Interviewer: An exposed phenylalanine on a helix marks this site, amid greasy side chains flanked by charges. The target is GrpE from the Microgenomates group: MSKTKPIPNLDQSVKIAELEDKLKRSLADYINLQNRIEREKESFVFLITVSIIAKLLEALDDFELAQSHLQDKGLEMAITKFKSTLSSFGLTPIDALGKDFDPATMECLEAASGAKNKVLSIRKAGYLLNNQCLRPAGVVVGQDLDTKSNTQPS

The starting binder is a nanobody, numbered sequentially along its chain like the target: EVQLLESGGGLVQPGGSLRLSCAASGRTLSTGLLAWFRQAPGKERELVSEIFYGVPLEYADSVKGRFTISRDNSKNTLYLQMNSLKPEDTAVYYCNAFVYDDGKLGTYWGQGTLVTVSS

Here is the predicted structure of the unmutated complex.
């Protein structure tokens, strides 16, 4: 002989609400995990690209050194193509010559007599990747010698 | 913002060992591109070793088989185990990190720790 079905009581309603809250939390955790995975994937791809390009820049430095001695037209064309290829990945040279020294994109290798705080020369080319500093320009920075009177004796 | 602090340098006899540590504060390095560089007196700074996601990517030829790069995620610390040290390993050793987060590349260097290998 069956009786009427049990009516949910207040304790059952509390358990249902608790389970729904756990489900909402689990769904939120899943969404947060997906967002974190996407962010970490972006960082992974960018940082491995940084590592690869940084090594290629060492090769580029060597090619340019060799070209400074060889002055070969064919090598110059190859270097230009290599630079164009790197540029397609978002690599751009740091335009430091004649600018104010900027520690965000430059490393002072030497101070020399010249216009105060101005880049006098570039010893090692610096590069940005997607407008962010990958390798700072190695520069010689001017040191004002006003205390030594750079003008002729009057 | 990330601050890097090297430690573990010092004076050691040839053939000896040291372990350098680079403790990071401010941000975890678990997803960063991490490296050790060194600069001997009168020489350019050179890459010693590089690690990414726990995988060593490179060792300088002069240190292969003697040095081991590693990290401890729980301590947010990068290590360089240096064995069979030689006088030519004498240099200031620098910790370096590239961190890419929220579309921004951060490049961080420590202050350096001096390693001297001399009898």
């Amino acid at each position: 002989m069956s009786k009427t079905k049990p009516i949910p009581n207040l304790d059952q309603s509390v358990k249902i609400a608790e389970l729904e809250d756990k489900l909402k939390r689990s769904l939120a955790d899943y969404i947060n995990l997906q967002n974190r995975i996407e962010r970490e994937k972006e960082s992974f791809v960018f940082l491995i690209t940084v590592s690869i390009i940084a090594k290629l820049l060492e090769a580029l430095d060597d090619f340019e050194l060799a070209q400074s001695h060889l002055q070969d037209k064919g090598l110059e064309m190859a270097i230009t193509k290599f630079k164009s290829t790197l540029s397609s990945f978002g690599l751009t040279p740091i335009d430091a010559l004649g600018k104010d020294f900027d520690p965000a994109t430059m490393e002072c290798l030497e101070a020399a007599s010249g216009a105060k705080n101005k880049v006098l020369s570039i010893r090692k080319a610096g590069y940005l990747l997607n407008n962010q500093c990958l390798r700072p320009a190695g520069v010689v920075v001017g040191q004002d010698l006003d205390t030594k009177s750079n003008t002729q004796p009057s | 913002e990330v601050q890097l602090l090297e430690s573990g340098g010092g004076l050691v006899q040839p053939g000896g060992s040291l372990r350098l540590s680079c403790a990071a504060s401010g941000r975890t390095l678990s997803t960063g591109l991490l490296a050790w560089f060194r600069q001997a007196p009168g020489k350019e700074r050179e890459l010693v070793s590089e690690i990414f996601y726990g995988v060593p990517l490179e060792y300088a030829d002069s240190v292969k088989g003697r040095f081991t790069i590693s990290r401890d995620n729980s301590k947010n610390t990068l290590y360089l185990q240096m064995n069979s040290l030689k006088p030519e390993d004498t240099a200031v050793y620098y910790c370096n990190a590239f961190v890419y987060d929220d579309g921004k590349l951060g490049t961080y260097w420590g202050q350096g720790t001096l390693v001297t290998v001399s009898s």

How do they meet?

Designer: The nanobody's CDR2 loop covers that residue, target Phe44, while CDR3 reaches target Phe46 and the strands nearby. Every structure and binding effect here comes from prediction, with nothing measured in a laboratory. Each variant is compared with the template, the best design so far.

Interviewer: Lys104Arg, in the binder's CDR3: good idea or bad idea for binding?

Designer: Bad idea; predicted binding drops. The lysine only grazes target Gln132, and with arginine the complex cannot be placed reliably. The charge is unchanged, and so slight a contact doesn't explain the loss.

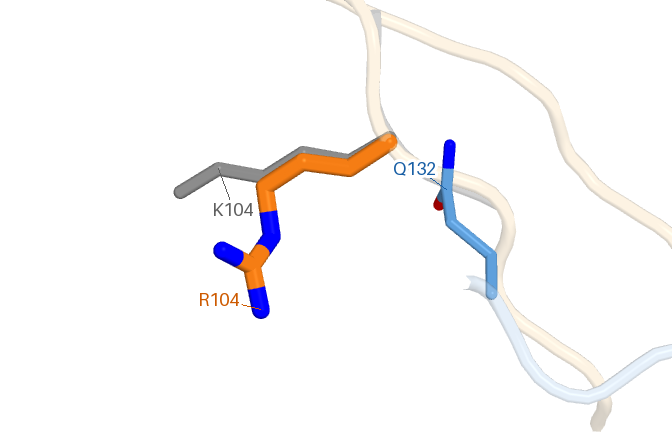
Lys104Arg beside target Gln132, with the old side chain gray, the new one orange and target residues blue. Dashes in these pictures mark polar contacts in a single prediction; the description keeps to bonds found in a majority of the models.

Interviewer: Sort Tyr100Thr, also in CDR3, into stronger binder, weaker binder or no change.

Designer: Weaker, as modelled. The tyrosine lies against target Glu42, Ser43, Phe46 and Leu47, with a backbone hydrogen bond to Ser43. The variant's placement is uncertain, but threonine is probably too short to cover that surface.

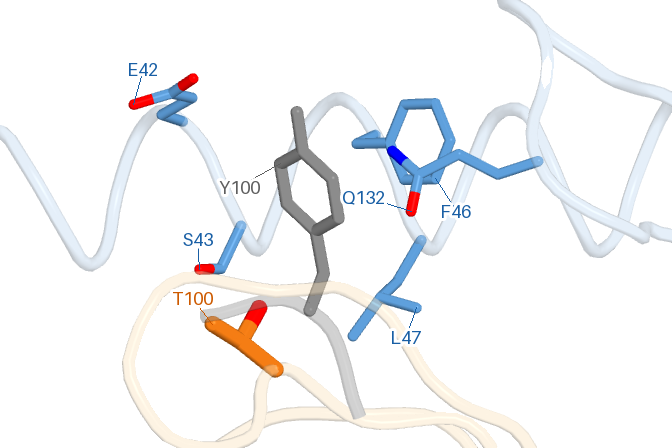
Tyr100Thr overlaid on the template's pose, with target Glu42, Ser43, Phe46 and Leu47.

Interviewer: Consider Phe52Arg in CDR2. Does it raise, lower or preserve binding?

Designer: Lowers it, in the prediction. The phenylalanine rests on target Phe44, Leu47 and Ile48, whereas arginine yields no dependable arrangement. Burying a charge on that hydrophobic patch is likely costly.

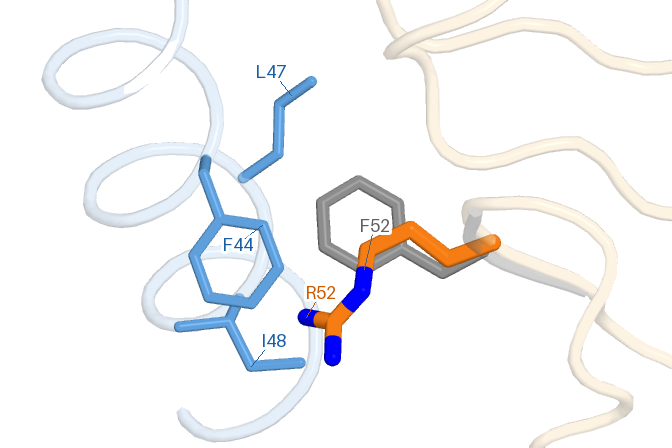
Phe52Arg overlaid on the template's pose, with target Phe44, Leu47 and Ile48.

Interviewer: Is Tyr100Phe a good idea?

Designer: Not on this template; computed binding falls. Only the hydroxyl goes, yet the fit becomes uncertain. The tyrosine's hydrogen bond to target Ser43 uses backbone, so the contacts give no clear reason.

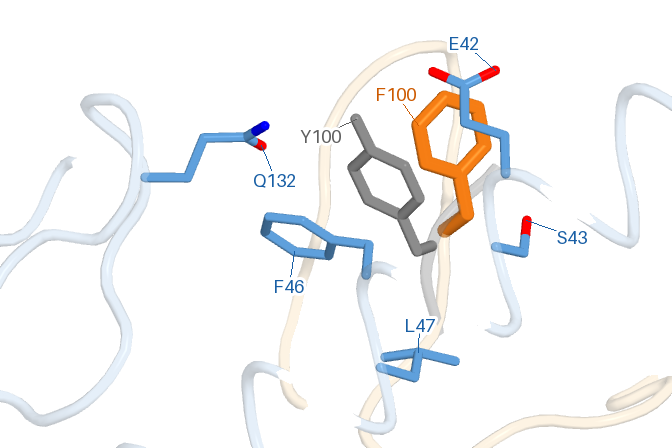
Tyr100Phe overlaid on the template's pose, with target Ser43, Phe46 and Leu47.

Interviewer: Which bin for Glu50His/Phe52Trp/Leu105Asp, across CDR2 and CDR3?

Designer: Weaker predicted binder, with no settled position. In the template, binder Glu50 hydrogen-bonds to target Ser51 and forms a salt bridge with Lys55, while binder Leu105 leans on target Phe46 and Gln132. The swaps remove that acid, enlarge the ring at 52 and put a charge beside Phe46. Any could be responsible.

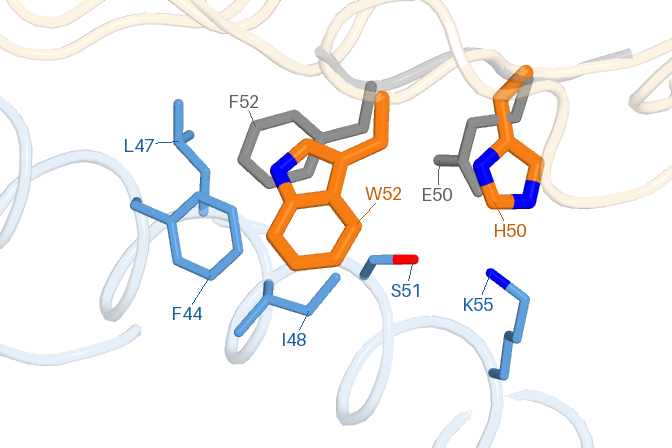
Phe52Trp and Glu50His overlaid on the template's pose, with target Phe44, Leu47, Ile48, Ser51 and Lys55.

Interviewer: What does Asp101Pro in CDR3 do to binding?

Designer: Lowers it, by the model. The aspartate has no lasting target contact, yet proline leaves the docking unresolved. Proline restricts the backbone, so it may distort the loop carrying binder Tyr100.

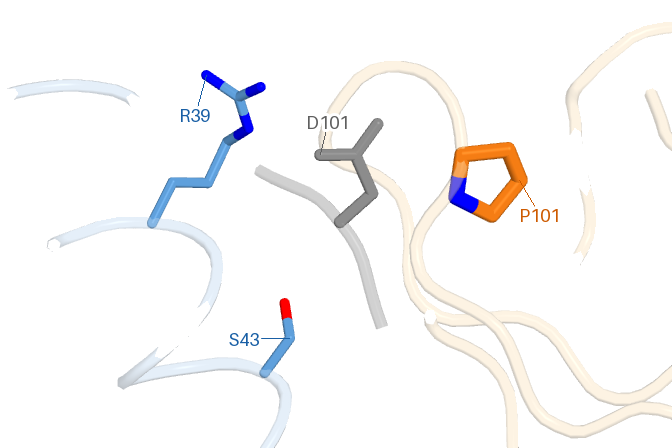
Asp101Pro overlaid on the template's pose, with target Arg39 and Ser43.

Interviewer: Glu58Lys in CDR2: good or bad?

Designer: Bad; expected affinity drops. The glutamate sits against target Lys55, and the variant finds no convincing fit. Two facing lysines plausibly repel.

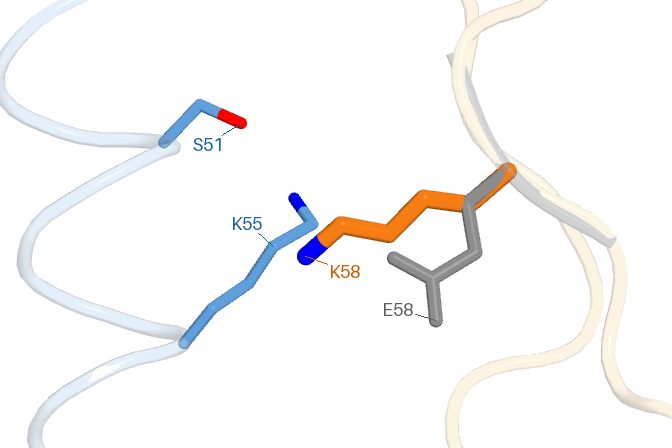
Glu58Lys overlaid on the template's pose, with target Ser51 and Lys55.

Interviewer: Where would you sort Tyr53Ala, in the same loop?

Designer: Among the weaker binders, as predicted. The tyrosine presses against target Phe44, and with alanine the arrangement is doubtful. A methyl group presumably cannot replace that aromatic cover.

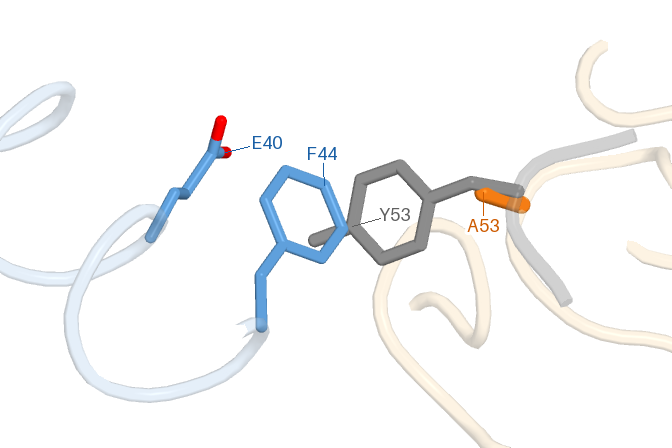
Tyr53Ala with target Glu40 and Phe44.

Interviewer: Consider Leu57Ile, also in CDR2. Up, down or level?

Designer: Down, in the model. The leucine just brushes target Ile48 and Ser51, and the isoleucine variant has no trustworthy placement. The contacts don't account for that.

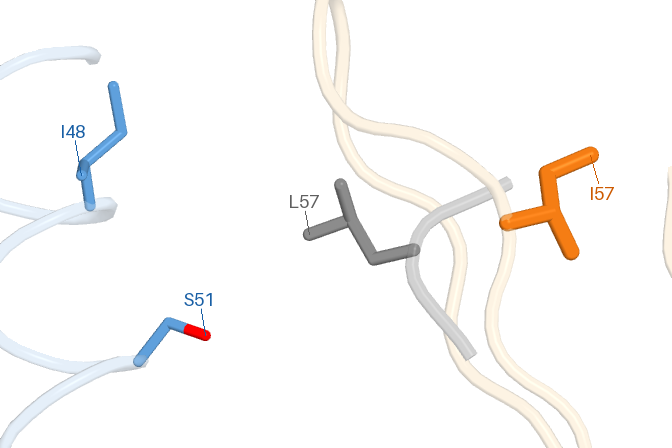
Leu57Ile with target Ile48 and Ser51.

Interviewer: Is Phe52Leu a good idea or a bad one?

Designer: Good idea; predicted affinity rises sharply. Leucine touches the same target residues as phenylalanine: Phe44, Leu47 and Ile48. I infer that a smaller, still hydrophobic side chain nestles better there. This becomes the template.

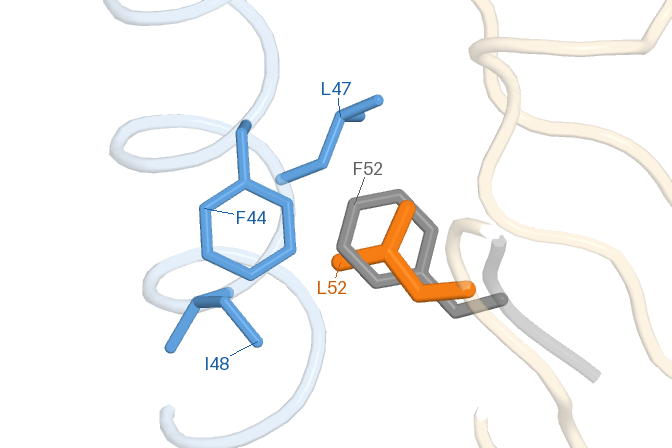
Phe52Leu with target Phe44, Leu47 and Ile48.

Interviewer: Sort Leu33Phe/Tyr53Ser/Phe98Pro, spanning all the CDRs.

Designer: Much weaker, as computed, and impossible to place with confidence. In the template, binder Leu33 meets target Leu47 and Ser51, and binder Phe98 meets target Val50 and Leu134. Binder Tyr53 covers target Phe44 and now hydrogen-bonds to the backbone of target Glu40. Crowding, lost cover or a kinked backbone could each contribute.

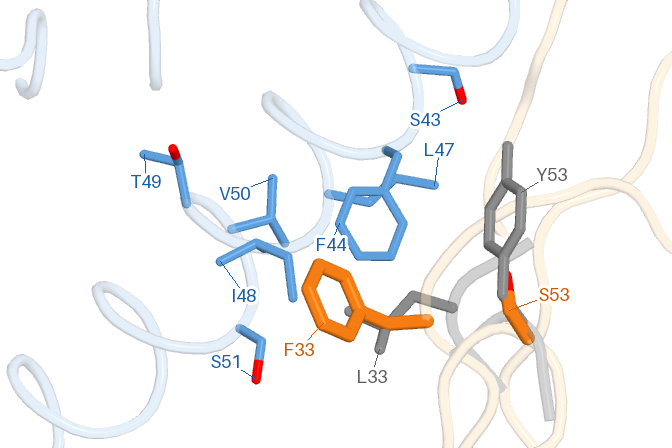
Leu33Phe and Tyr53Ser overlaid on the template's pose, with target Phe44, Leu47, Val50 and Ser51.

Interviewer: With Leu52 in the binder, does Tyr100Phe raise, lower or preserve binding?

Designer: Roughly preserves it, by prediction. Both rings lie on target Ser43, Phe46 and Leu47, and the backbone bond to Ser43 survives. The hydroxyl looks dispensable here, so the earlier loss may reflect a more fragile template. Tyrosine stays.

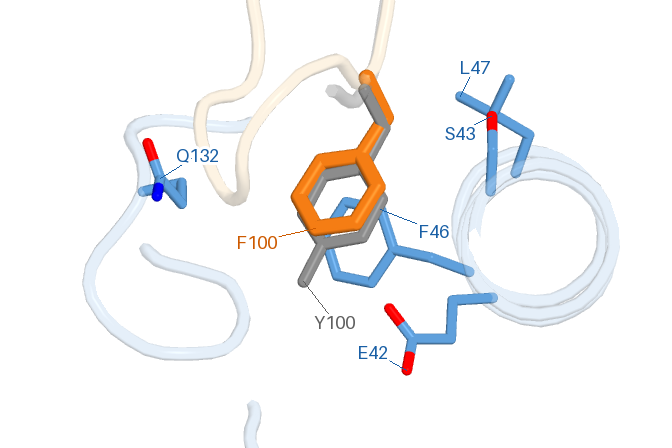
Tyr100Phe with target Ser43, Phe46 and Leu47.

Interviewer: Leu105Gly: good idea or bad?

Designer: Bad idea; modelled binding drops. Glycine keeps the backbone hydrogen bond to target Gln132 but loses the packing against Gln132 and Phe46. Binder Phe98 picks up target Phe46 and Leu47, and binder Glu58 gains a salt bridge to target Lys55, but these apparently don't compensate.

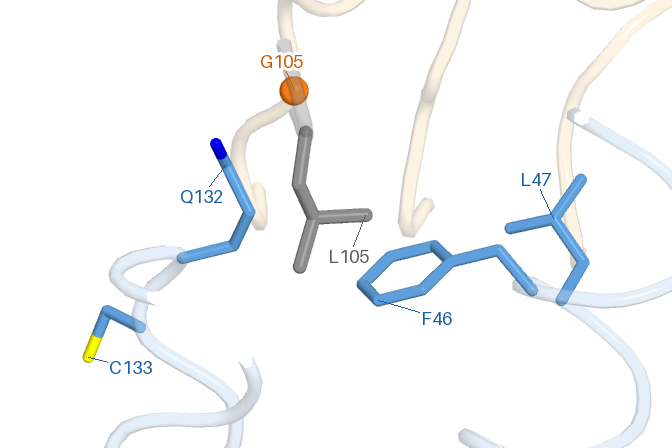
Leu105Gly with target Phe46, Leu47, Gln132 and Cys133.

Interviewer: Which bin takes Tyr53Arg/Tyr100Gln/Gly103Arg?

Designer: Far weaker predicted binder, with no reliable docking. The rings covering target Phe44 and Phe46 both give way to polar side chains, a plausible cause. But binder Gly103, whose backbone bonds to target Gln132, changes too, so no single swap can be blamed.

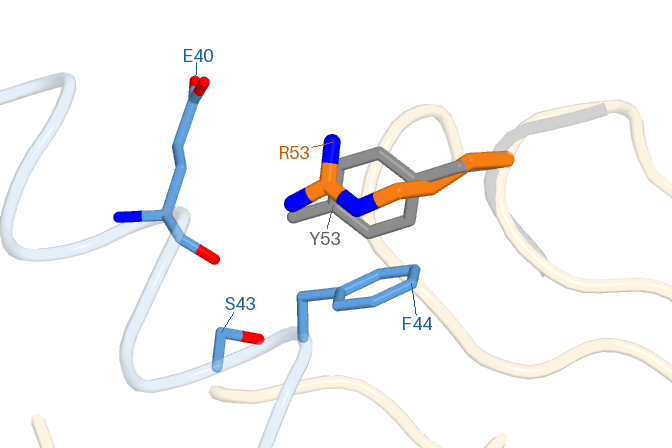
Tyr53Arg overlaid on the template's pose, with target Glu40, Ser43 and Phe44.

Interviewer: Consider Phe98Arg in CDR3. What happens to binding?

Designer: It rises, in the prediction. Phenylalanine contacts target Val50 and Leu134. Arginine keeps the Val50 contact and hydrogen-bonds to the backbone of Leu134. Its long stem seems to supply packing while its tip finds a polar partner on the strand. This is the new template.

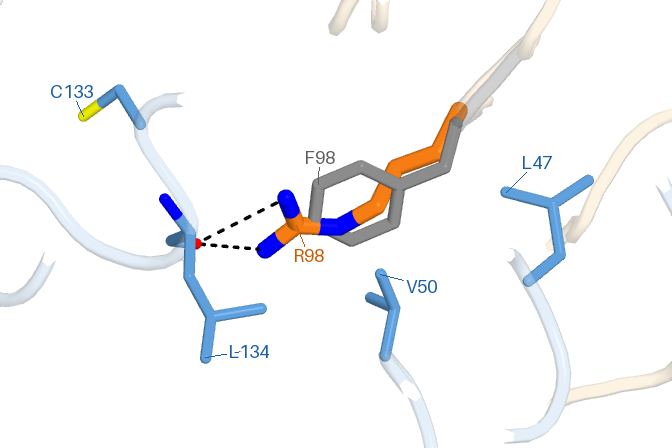
Phe98Arg with target Leu47, Val50, Cys133 and Leu134.

Interviewer: Gly32Ala/Gly103Lys/Gly106Ser, in CDR1 and CDR3: good idea or bad?

Designer: Good idea; expected affinity rises, and the swaps are kept. Binder position 103 goes from skimming target Gln132 to a salt bridge with target Glu42. Position 32 still only grazes target Leu47, and 106 still has no persistent contact. Binder Arg98 gains a hydrogen bond to the backbone of target Cys133 and lets go of Val50. The salt bridge may help, as may stiffer loops with fewer glycines, but the credit is shared.

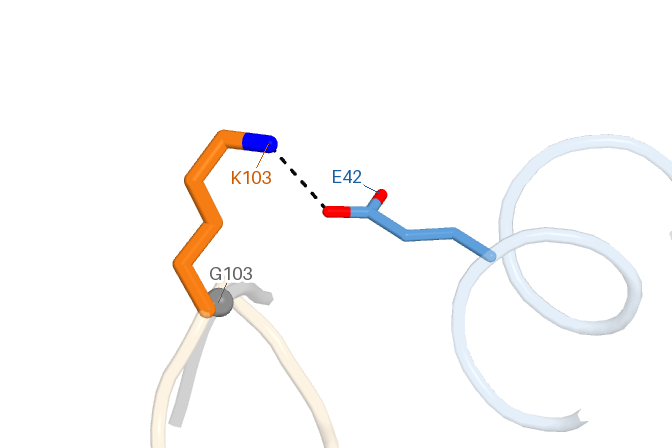
Gly103Lys with target Glu42.

Interviewer: Which design comes out best overall?

Designer: The one carrying Gly32Ala/Phe52Leu/Phe98Arg/Gly103Lys/Gly106Ser. It is predicted to bind far better than the start, though its interface is only moderately certain. Its sequence is: EVQLLESGGGLVQPGGSLRLSCAASGRTLSTALLAWFRQAPGKERELVSEILYGVPLEYADSVKGRFTISRDNSKNTLYLQMNSLKPEDTAVYYCNARVYDDKKLSTYWGQGTLVTVSS

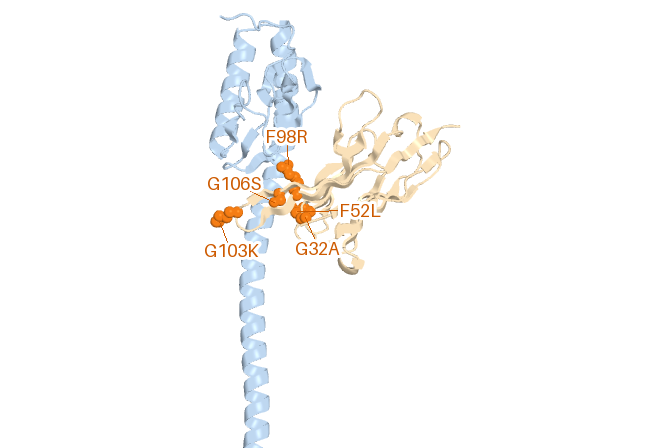
The final complex, with the target pale blue, the binder pale orange and side chains that differ from the start as orange spheres.

Interviewer: What does this target want from a binder?

Designer: The predictions favor well-fitted hydrophobic cover on the helix: leucine at binder 52 against target Phe44, Leu47 and Ile48, tyrosine at 53 on Phe44, and an aromatic ring at 100 with leucine at 105 around Phe46.

At the edges they favor polar partners. Binder Arg98 bonds to the strand backbone, binder Glu50 and Glu58 face target Lys55, and binder Lys103 pairs with target Glu42. In the final model, framework Glu44 and Arg45 also pair with target Lys124 and Glu107, though neither is varied.

They disfavor arginine on the Phe44 patch, lysine facing target Lys55, proline at binder 101, and small side chains at 53, 100 or 105. Even mild swaps at 57 and 104 fare worse on the starting template, so a light contact is no guarantee that a position is free to change.